Nanobody substitutions against a DUF4286 protein

The target is a DUF4286 domain-containing protein from Xanthomonadaceae: MSVVYEVNLAVDREIAVEYRDWLIAHVQEMLTLPGFTGARLMETVPDQADAAETVFCTQYELVDQAALDEYLRVHSARMRADGLSRFGDRFRSSRRVLRDLDRY

The starting nanobody, numbered sequentially like the target, is: EVQLLESGGGLVQPGGSLRLSCAASGFTFRLYIMSWVRQAPGKGPEWVSAIFPYSGRTDYADSVKGRFTISRDNSKNTLYLQMNSLRAEDTAVYYCAKGYGRNNLNRLYRGQGTLVTVSS

Predicted starting complex, target first:
């Protein structure tokens, strides 16, 4: 059963363009890993025009939960470290795992 | 609009070399993994090689390792494939593709292709 691994990234406005460019490449790197079958990169529409943060949302599709568990065990530390080393504390992240119930 | 225009194909003898080029437009080329995919007559598509943005890391199908070299020039939005020690089984239409391709071959945007024929 496929799963979606969702990452939300709140990024200081001052670095949002640089971060987005890096994130475009990062998402593609994630797609080279075993069990990853697709991704969407989205930006959250802000409630206010001059928000201090830009929020990106990445949704990765994986073939099943076992593939996600393998990513978390084997690869996640390395993949997270790249963003941390480049951007430090200029972004915040949160994560959740989703499964399709139905599609219309 | 994404455009990928391959060139450099032709007829070559076994053991020979060719260099393929792909002119890219319609997207920020420097940010994307780029791939070469080939399709032999009557066969399904086969992933050949990929090159990563930033790091320049390269990845190759086992069938071409040591003989083919992928490269890119981000200032010219151009992808290259240097093919050496060509064999009859390398005969195919070669396509430039946007993305990694190894895991997602049928979902990649690819160009029109350029024919490489390896024959005595």
């Amino acid at each position: 059963m496929s799963v979606v691994y969702e990452v939300n990234l709140a990024v200081d406005r001052e670095i949002a363009v640089e971060y987005r460019d890096w994130l475009i490449a990062h998402v593609q790197e994630m797609l080279t890993l075993p069990g990853f079958t697709g991704a969407r990169l989205m930006e959250t529409v802000p409630d206010q025009a001059d928000a201090a943060e830009t929020v990106f949302c990445t949704q990765y599709e994986l073939v099943d939960q076992a593939a996600l568990d393998e990513y978390l065990r084997v690869h996640s530390a390395r993949m997270r470290a790249d963003g941390l080393s480049r951007f430090g504390d200029r972004f915040r992240s949160s994560r959740r795992v989703l499964r399709d119930l139905d599609r219309y | 609009e994404v455009q990928l225009l391959e060139s450099g194909g032709g007829l070559v003898q076994p053991g020979g070399s060719l260099r393929l080029s792909c002119a890219a437009s319609g997207f920020t080329f420097r940010l994307y993994i780029m791939s070469w995919v080939r399709q032999a007559p009557g066969k399904g598509p086969e992933w050949v090689s990929a090159i990563f943005p930033y790091s320049g890391r390269t990845d190759y199908a086992d069938s071409v390792k040591g003989r083919f070299t992928i490269s890119r020039d981000n200032s010219k939005n151009t992808l290259y494939l240097q093919m050496n020690s060509l064999r009859a089984e390398d005969t195919a239409v070669y396509y430039c593709a946007k993305g990694y391709g190894r895991n997602n071959l049928n979902r990649l945007y690819r160009g029109q292709g350029t024919l490489v024929t390896v024959s005595s």

All structures and binding effects here, however believable, are computed rather than measured.

1. Binder L31, in CDR1, rests against target D21 and I24 and makes a backbone hydrogen bond to Q28. Binder N103, in CDR3, hydrogen-bonds to the backbone of the target's own L31. What do L31R and N103H do? Result: The variant scores far below the starting design and is dropped. No reliable complex emerges. Arginine may suit the nonpolar target I24 poorly, but either substitution could be responsible.

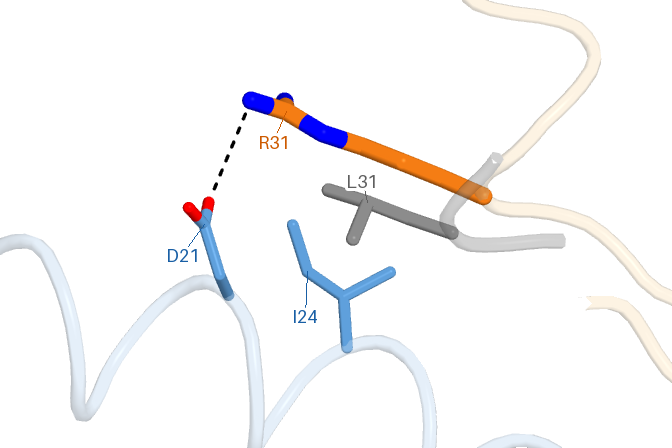
L31R beside target D21 and I24, with the old side chain gray, the new one orange and target residues blue. Here and below, any dashes link polar atoms that lie close in one sampled model; the description keeps to bonds found in a majority of the models.

2. What if N103G alone removes the binder side chain that bonds to the backbone of target L31? Result: This variant is predicted to bind better and becomes the working design. The glycine makes no lasting target contact, so contacts do not explain the gain; perhaps its flexibility lets CDR3 settle more comfortably.

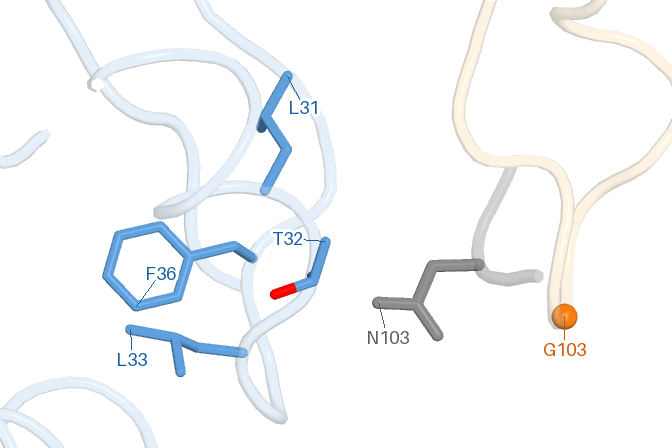
N103G near target L31, T32, L33 and F36.

3. Binder Y32, in CDR1, lies against target I24 and Q28, while binder P53, in CDR2, meets target A25. How do Y32L and P53V fare? Result: They are expected to reduce affinity sharply. Valine still meets target A25, but leucine only grazes Q28. Losing the broad aromatic face may matter, as may losing proline's constraint on the loop.

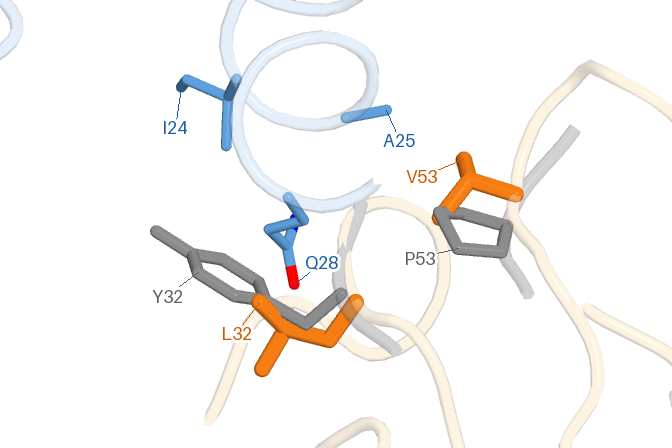
Y32L and P53V with target I24, A25 and Q28.

4. Suppose P53V, facing target A25, comes instead with L31K, replacing the leucine against target D21 and I24. What follows? Result: The pair scores far below the working design, with no dependable binding geometry. Lysine could in principle pair with target D21, but its charge may be costly beside I24. Its effect cannot be separated from the valine's.

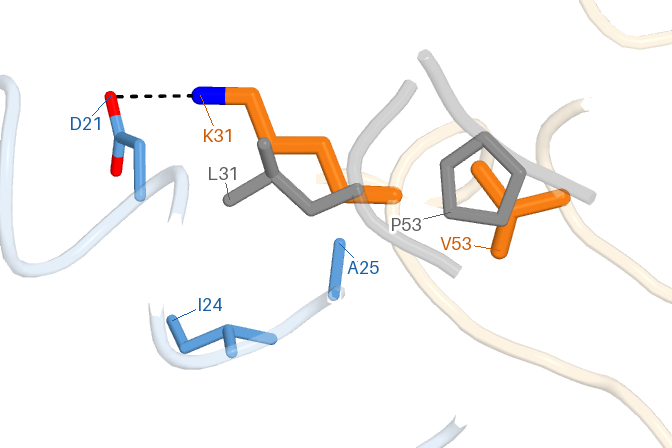
L31K and P53V with target D21, I24 and A25.

5. Binder L31 and I33 both make backbone hydrogen bonds to target Q28, with the leucine touching D21 and I24 and the isoleucine Q28 itself. What comes of shortening both through L31V and I33V? Result: Predicted binding is much weaker. Binder V33 keeps its contacts, and V31 keeps its packing but loses the hydrogen bond. Binder Y32, P53 and Y54 also lose their packing against target Q28, A25 and W22, respectively, suggesting that small changes in CDR1 can unsettle both loops.

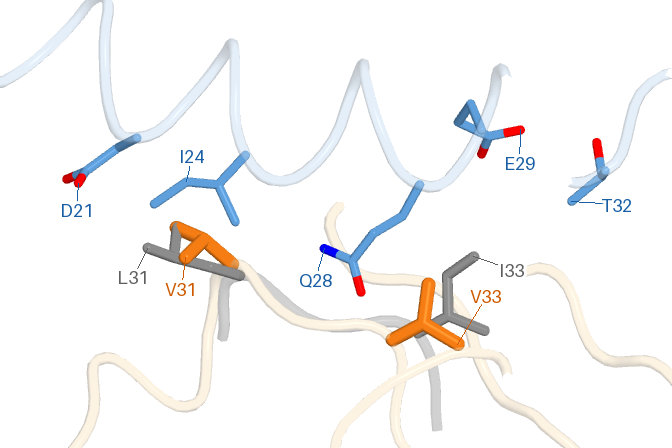
L31V and I33V with target D21, I24, Q28, E29 and T32.

6. Binder F52, in CDR2, covers target E29 and T32, and binder Y100 reaches that threonine from CDR3. What happens with F52T and Y100R? Result: The variant underperforms heavily in silico and cannot be placed on the target with confidence. Exchanging both rings for more polar side chains probably removes useful packing around target T32.

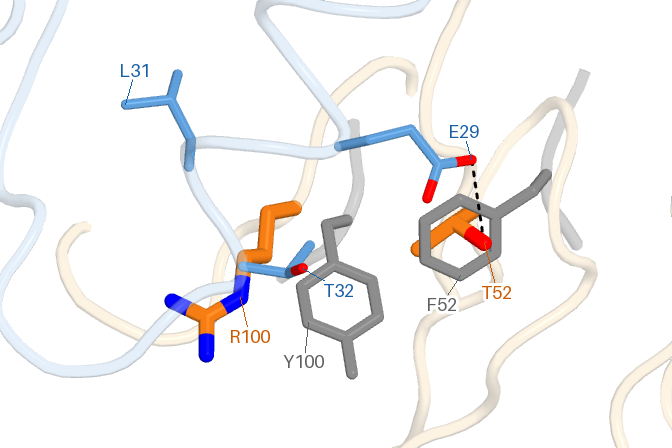
F52T and Y100R with target E29, L31 and T32.

7. Binder I33 sits against target Q28, and binder Y54, in CDR2, touches target W22, A25 and R86. Where do I33T and Y54W lead? Result: They score far below the working design. Threonine trades packing for another hydrogen bond to target Q28, and tryptophan keeps the tyrosine's partners. Binder S55 and R57 even gain hydrogen bonds to target E29 and T32. These contacts leave the decline unexplained: extra hydrogen bonds need not improve a design.

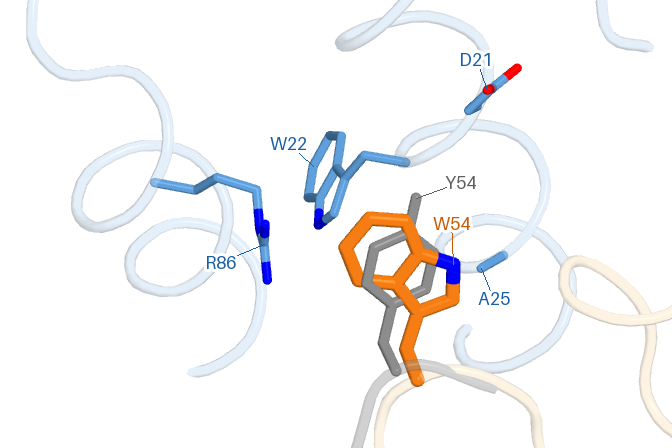
Y54W among target D21, W22, A25 and R86.

8. How does L31H alone compare, putting a polar ring where the binder's leucine meets target D21 and I24? Result: It is predicted to weaken binding greatly, and no trustworthy pose is found. This substitution isolates binder position 31. Together with the arginine, lysine and valine variants, it suggests a need for both leucine's nonpolar character and its reach.

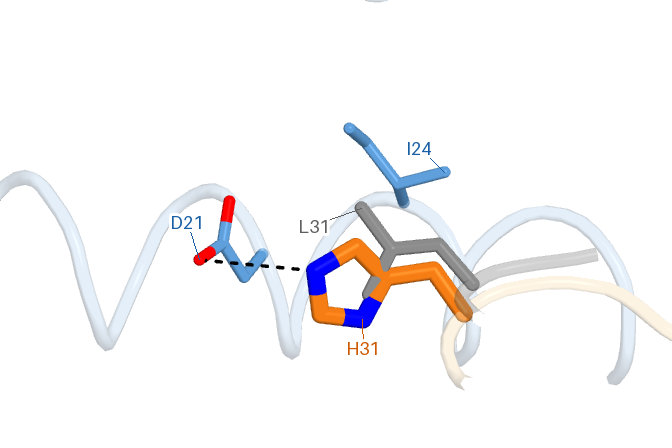
L31H beside target D21 and I24.

9. Binder R30, in CDR1, forms a salt bridge with target D21, while binder R57, in CDR2, only brushes target E29 and T32. What is the effect of R30Q with R57E? Result: Expected affinity falls steeply, and the bound arrangement is uncertain. Electrostatics is a plausible cause, since two positive charges disappear and a negative one arrives near target E29.

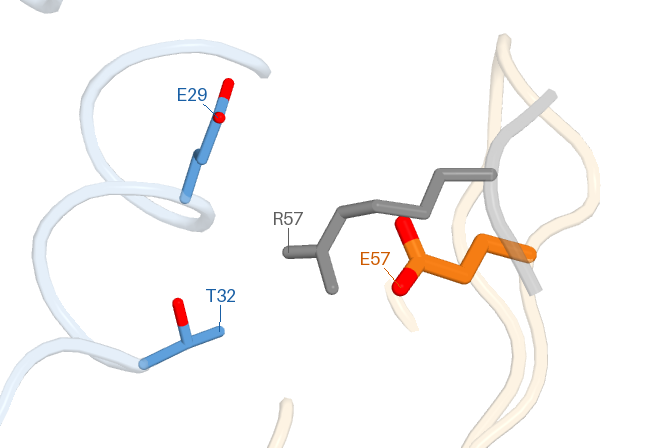
R57E near target E29 and T32.

10. Binder F52 contacts target E29 and T32, and binder Y54 contacts target W22, A25 and R86. What if F52L and Y54L replace both rings? Result: The variant outperforms the working design in silico and takes its place, retaining N103G. Binder L52 keeps both partners, while L54 nestles against target W22, A25, H26 and E29 and makes a backbone hydrogen bond to E29. That glutamate also gains packing from binder P53 and backbone and side-chain hydrogen bonds from binder S55. The smaller leucines seem to let CDR2 close around it, though neither can take sole credit.

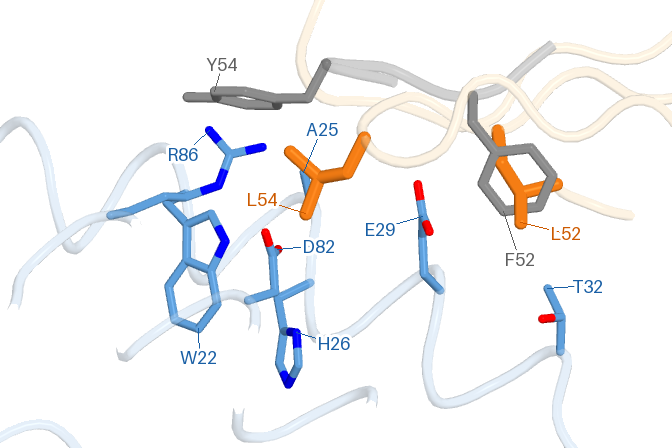
F52L and Y54L with target W22, A25, H26, E29 and T32.

11. Binder P53 now touches target A25 and E29, and binder R57 hydrogen-bonds to target T32. What do P53V and R57L bring? Result: This variant is predicted to bind worse. Valine retains only target A25, and the new leucine finds no stable partner. Binder L52 loses target T32, and binder L54 loses target E29. Proline may shape the loop while arginine tethers it.

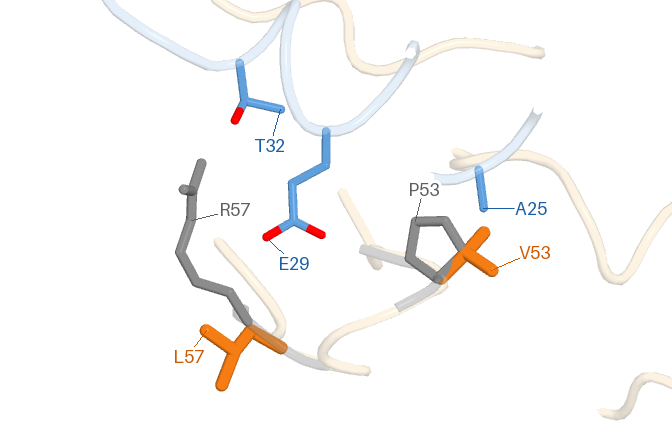
P53V and R57L with target A25, E29 and T32.

12. Binder R30 pairs with target D21, and binder S55 hydrogen-bonds to target E29. How does the design respond to R30K and S55R? Result: It underperforms by a wide margin in silico. Lysine does not keep the salt bridge. Binder R55 leaves target E29 for a salt bridge with D82, but lies near the positive R86, and binder P53 and L54 lose some packing. Repulsion and lost contacts probably outweigh the new pairing.

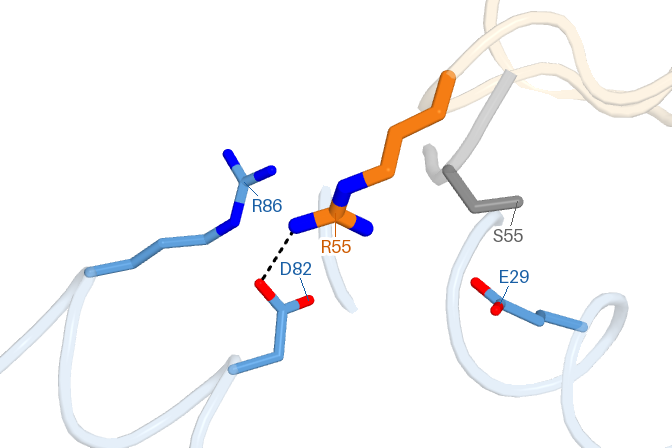
S55R with target E29, D82 and R86.

13. Binder L52 lies against target E29 and T32, whereas binder R102, in CDR3, has no consistent target partner. What about L52F with R102S? Result: The variant scores below the working design. Phenylalanine keeps the same partners and serine stays unengaged, but binder P53 loses target E29, and binder L54 loses target H26 and its backbone bond to E29. The ring may push CDR2 outward, although R102S could contribute.

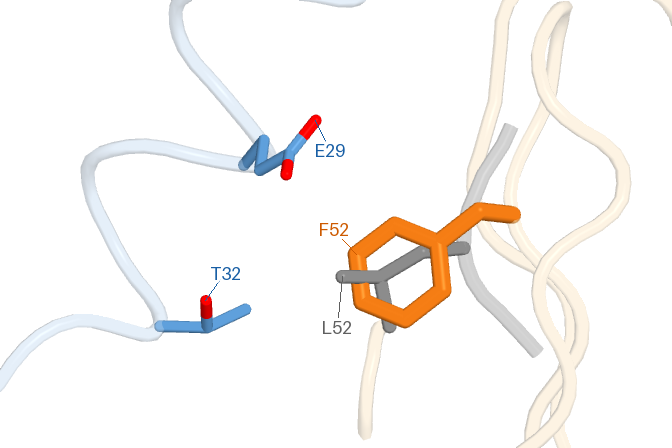
L52F beside target E29 and T32.

14. With binder S55 bonded to target E29 and binder Y100 resting on target T32, what should we expect from S55Y and Y100T? Result: A large loss of affinity is predicted. The new tyrosine leans on target E29 but hydrogen-bonds to D82 instead. Binder T100 makes no persistent contact, and binder P53 loses target E29. The new bond apparently cannot make up for those losses.

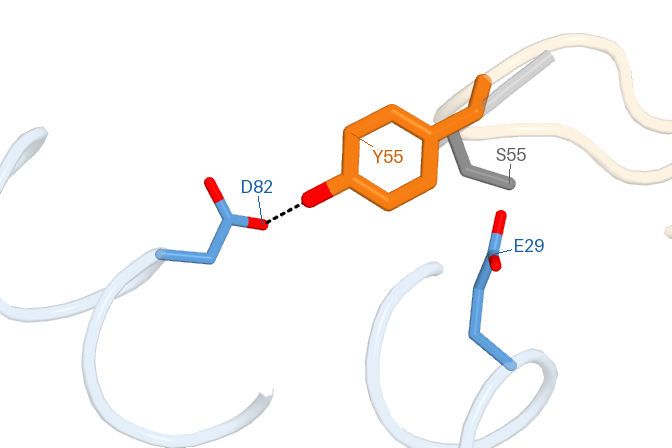
S55Y with target E29 and D82.

15. What does L52V alone do, shortening the binder side chain that spans target E29 and T32? Result: The variant is predicted to bind much worse. Valine touches target E29 but misses T32, and binder P53 slips off the glutamate. Being nonpolar seems insufficient here without leucine's length and shape.

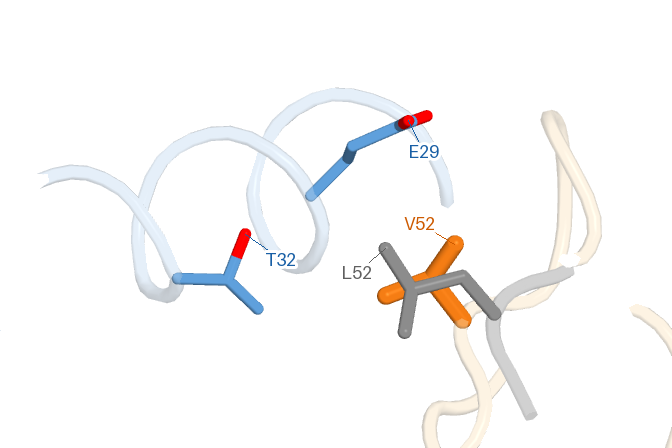
L52V beside target E29 and T32.

16. And what of L52P, replacing that same leucine against target E29 and T32? Result: It scores far below the working design, without a convincing bound structure. Proline has little reach and restricts the backbone, either of which could spoil the fit of CDR2.

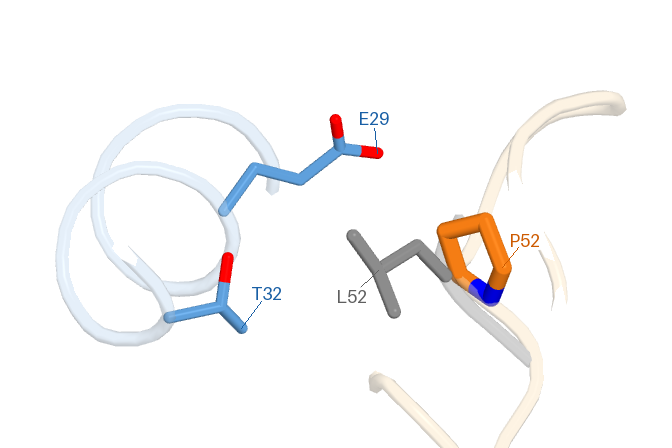
L52P laid onto the working design's pose, with target E29 and T32.

17. Binder L52 meets target E29 and T32, and binder L54 meets target W22, A25, H26 and E29. How do L52F and L54F compare? Result: They are predicted to weaken binding severely. Binder F52 keeps its partners, but F54 retains only target W22 and A25. Target E29 gains a salt bridge with binder R57 while losing binder P53 and S55. As in earlier designs with rings at both positions, bulk appears to prevent the loop from closing.

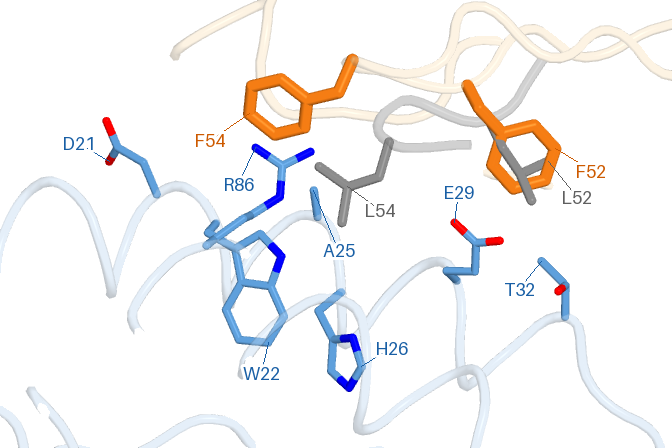
L52F and L54F with target W22, A25, H26, E29 and T32.

18. Binder L54 fits against target W22, A25, H26 and E29, and binder S55 hydrogen-bonds to that glutamate. What happens with the smaller residues of L54S and S55G? Result: The variant falls far short of the working design in silico, and its placement is unresolved. It probably gives up too much nonpolar surface, along with the hydroxyl at binder position 55.

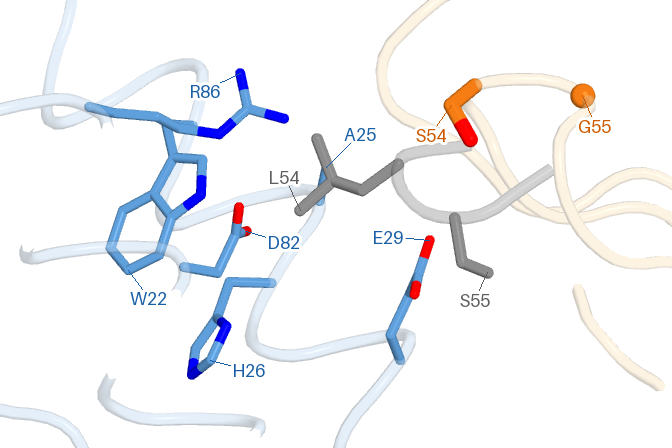
L54S and S55G laid onto the working design's pose, with target W22, A25, H26 and E29.

The best design is variant 10, which carries F52L, Y54L and N103G and is predicted to bind far better than the start: EVQLLESGGGLVQPGGSLRLSCAASGFTFRLYIMSWVRQAPGKGPEWVSAILPLSGRTDYADSVKGRFTISRDNSKNTLYLQMNSLRAEDTAVYYCAKGYGRGNLNRLYRGQGTLVTVSS

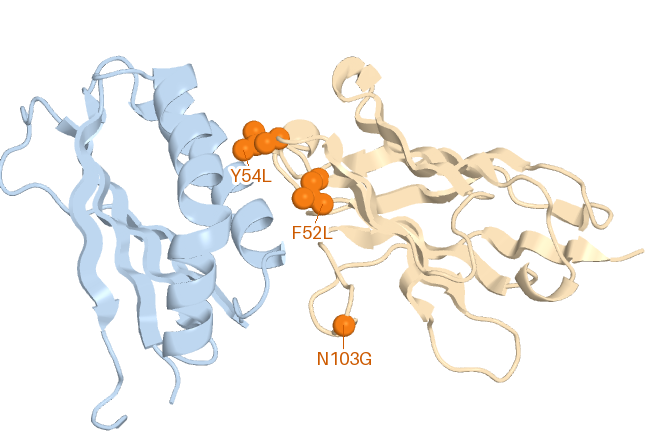
The final complex, with the target pale blue, the binder pale orange and side chains that differ from the start as orange spheres.

What, then, does this target want? The predictions favor a close fit to its helical surface, centered on target Q28 and E29. In the confidently modelled final interface, binder R30 pairs with target D21, binder L31 and Y32 cover target I24, and binder L31 and I33 make backbone hydrogen bonds to target Q28. In CDR2, the favored pattern is medium-sized leucines at 52 and 54, a rigid proline at 53 and a small, hydrogen-bonding serine at 55, all gathered around target E29. Binder L52, R57 and the aromatic Y100 engage target T32, and binder R107 bonds to the backbone of target T37. Glycine is preferred to asparagine at binder position 103.

The clearest things to avoid in the binder are histidine at 31 and valine or proline at 52, each predicted to be costly alone. Paired substitutions argue, less directly, against charged or shorter residues at 31, rings at 52 and 54, bulk at 55, and giving up the arginines at 30 and 57 or the tyrosines at 32 and 100.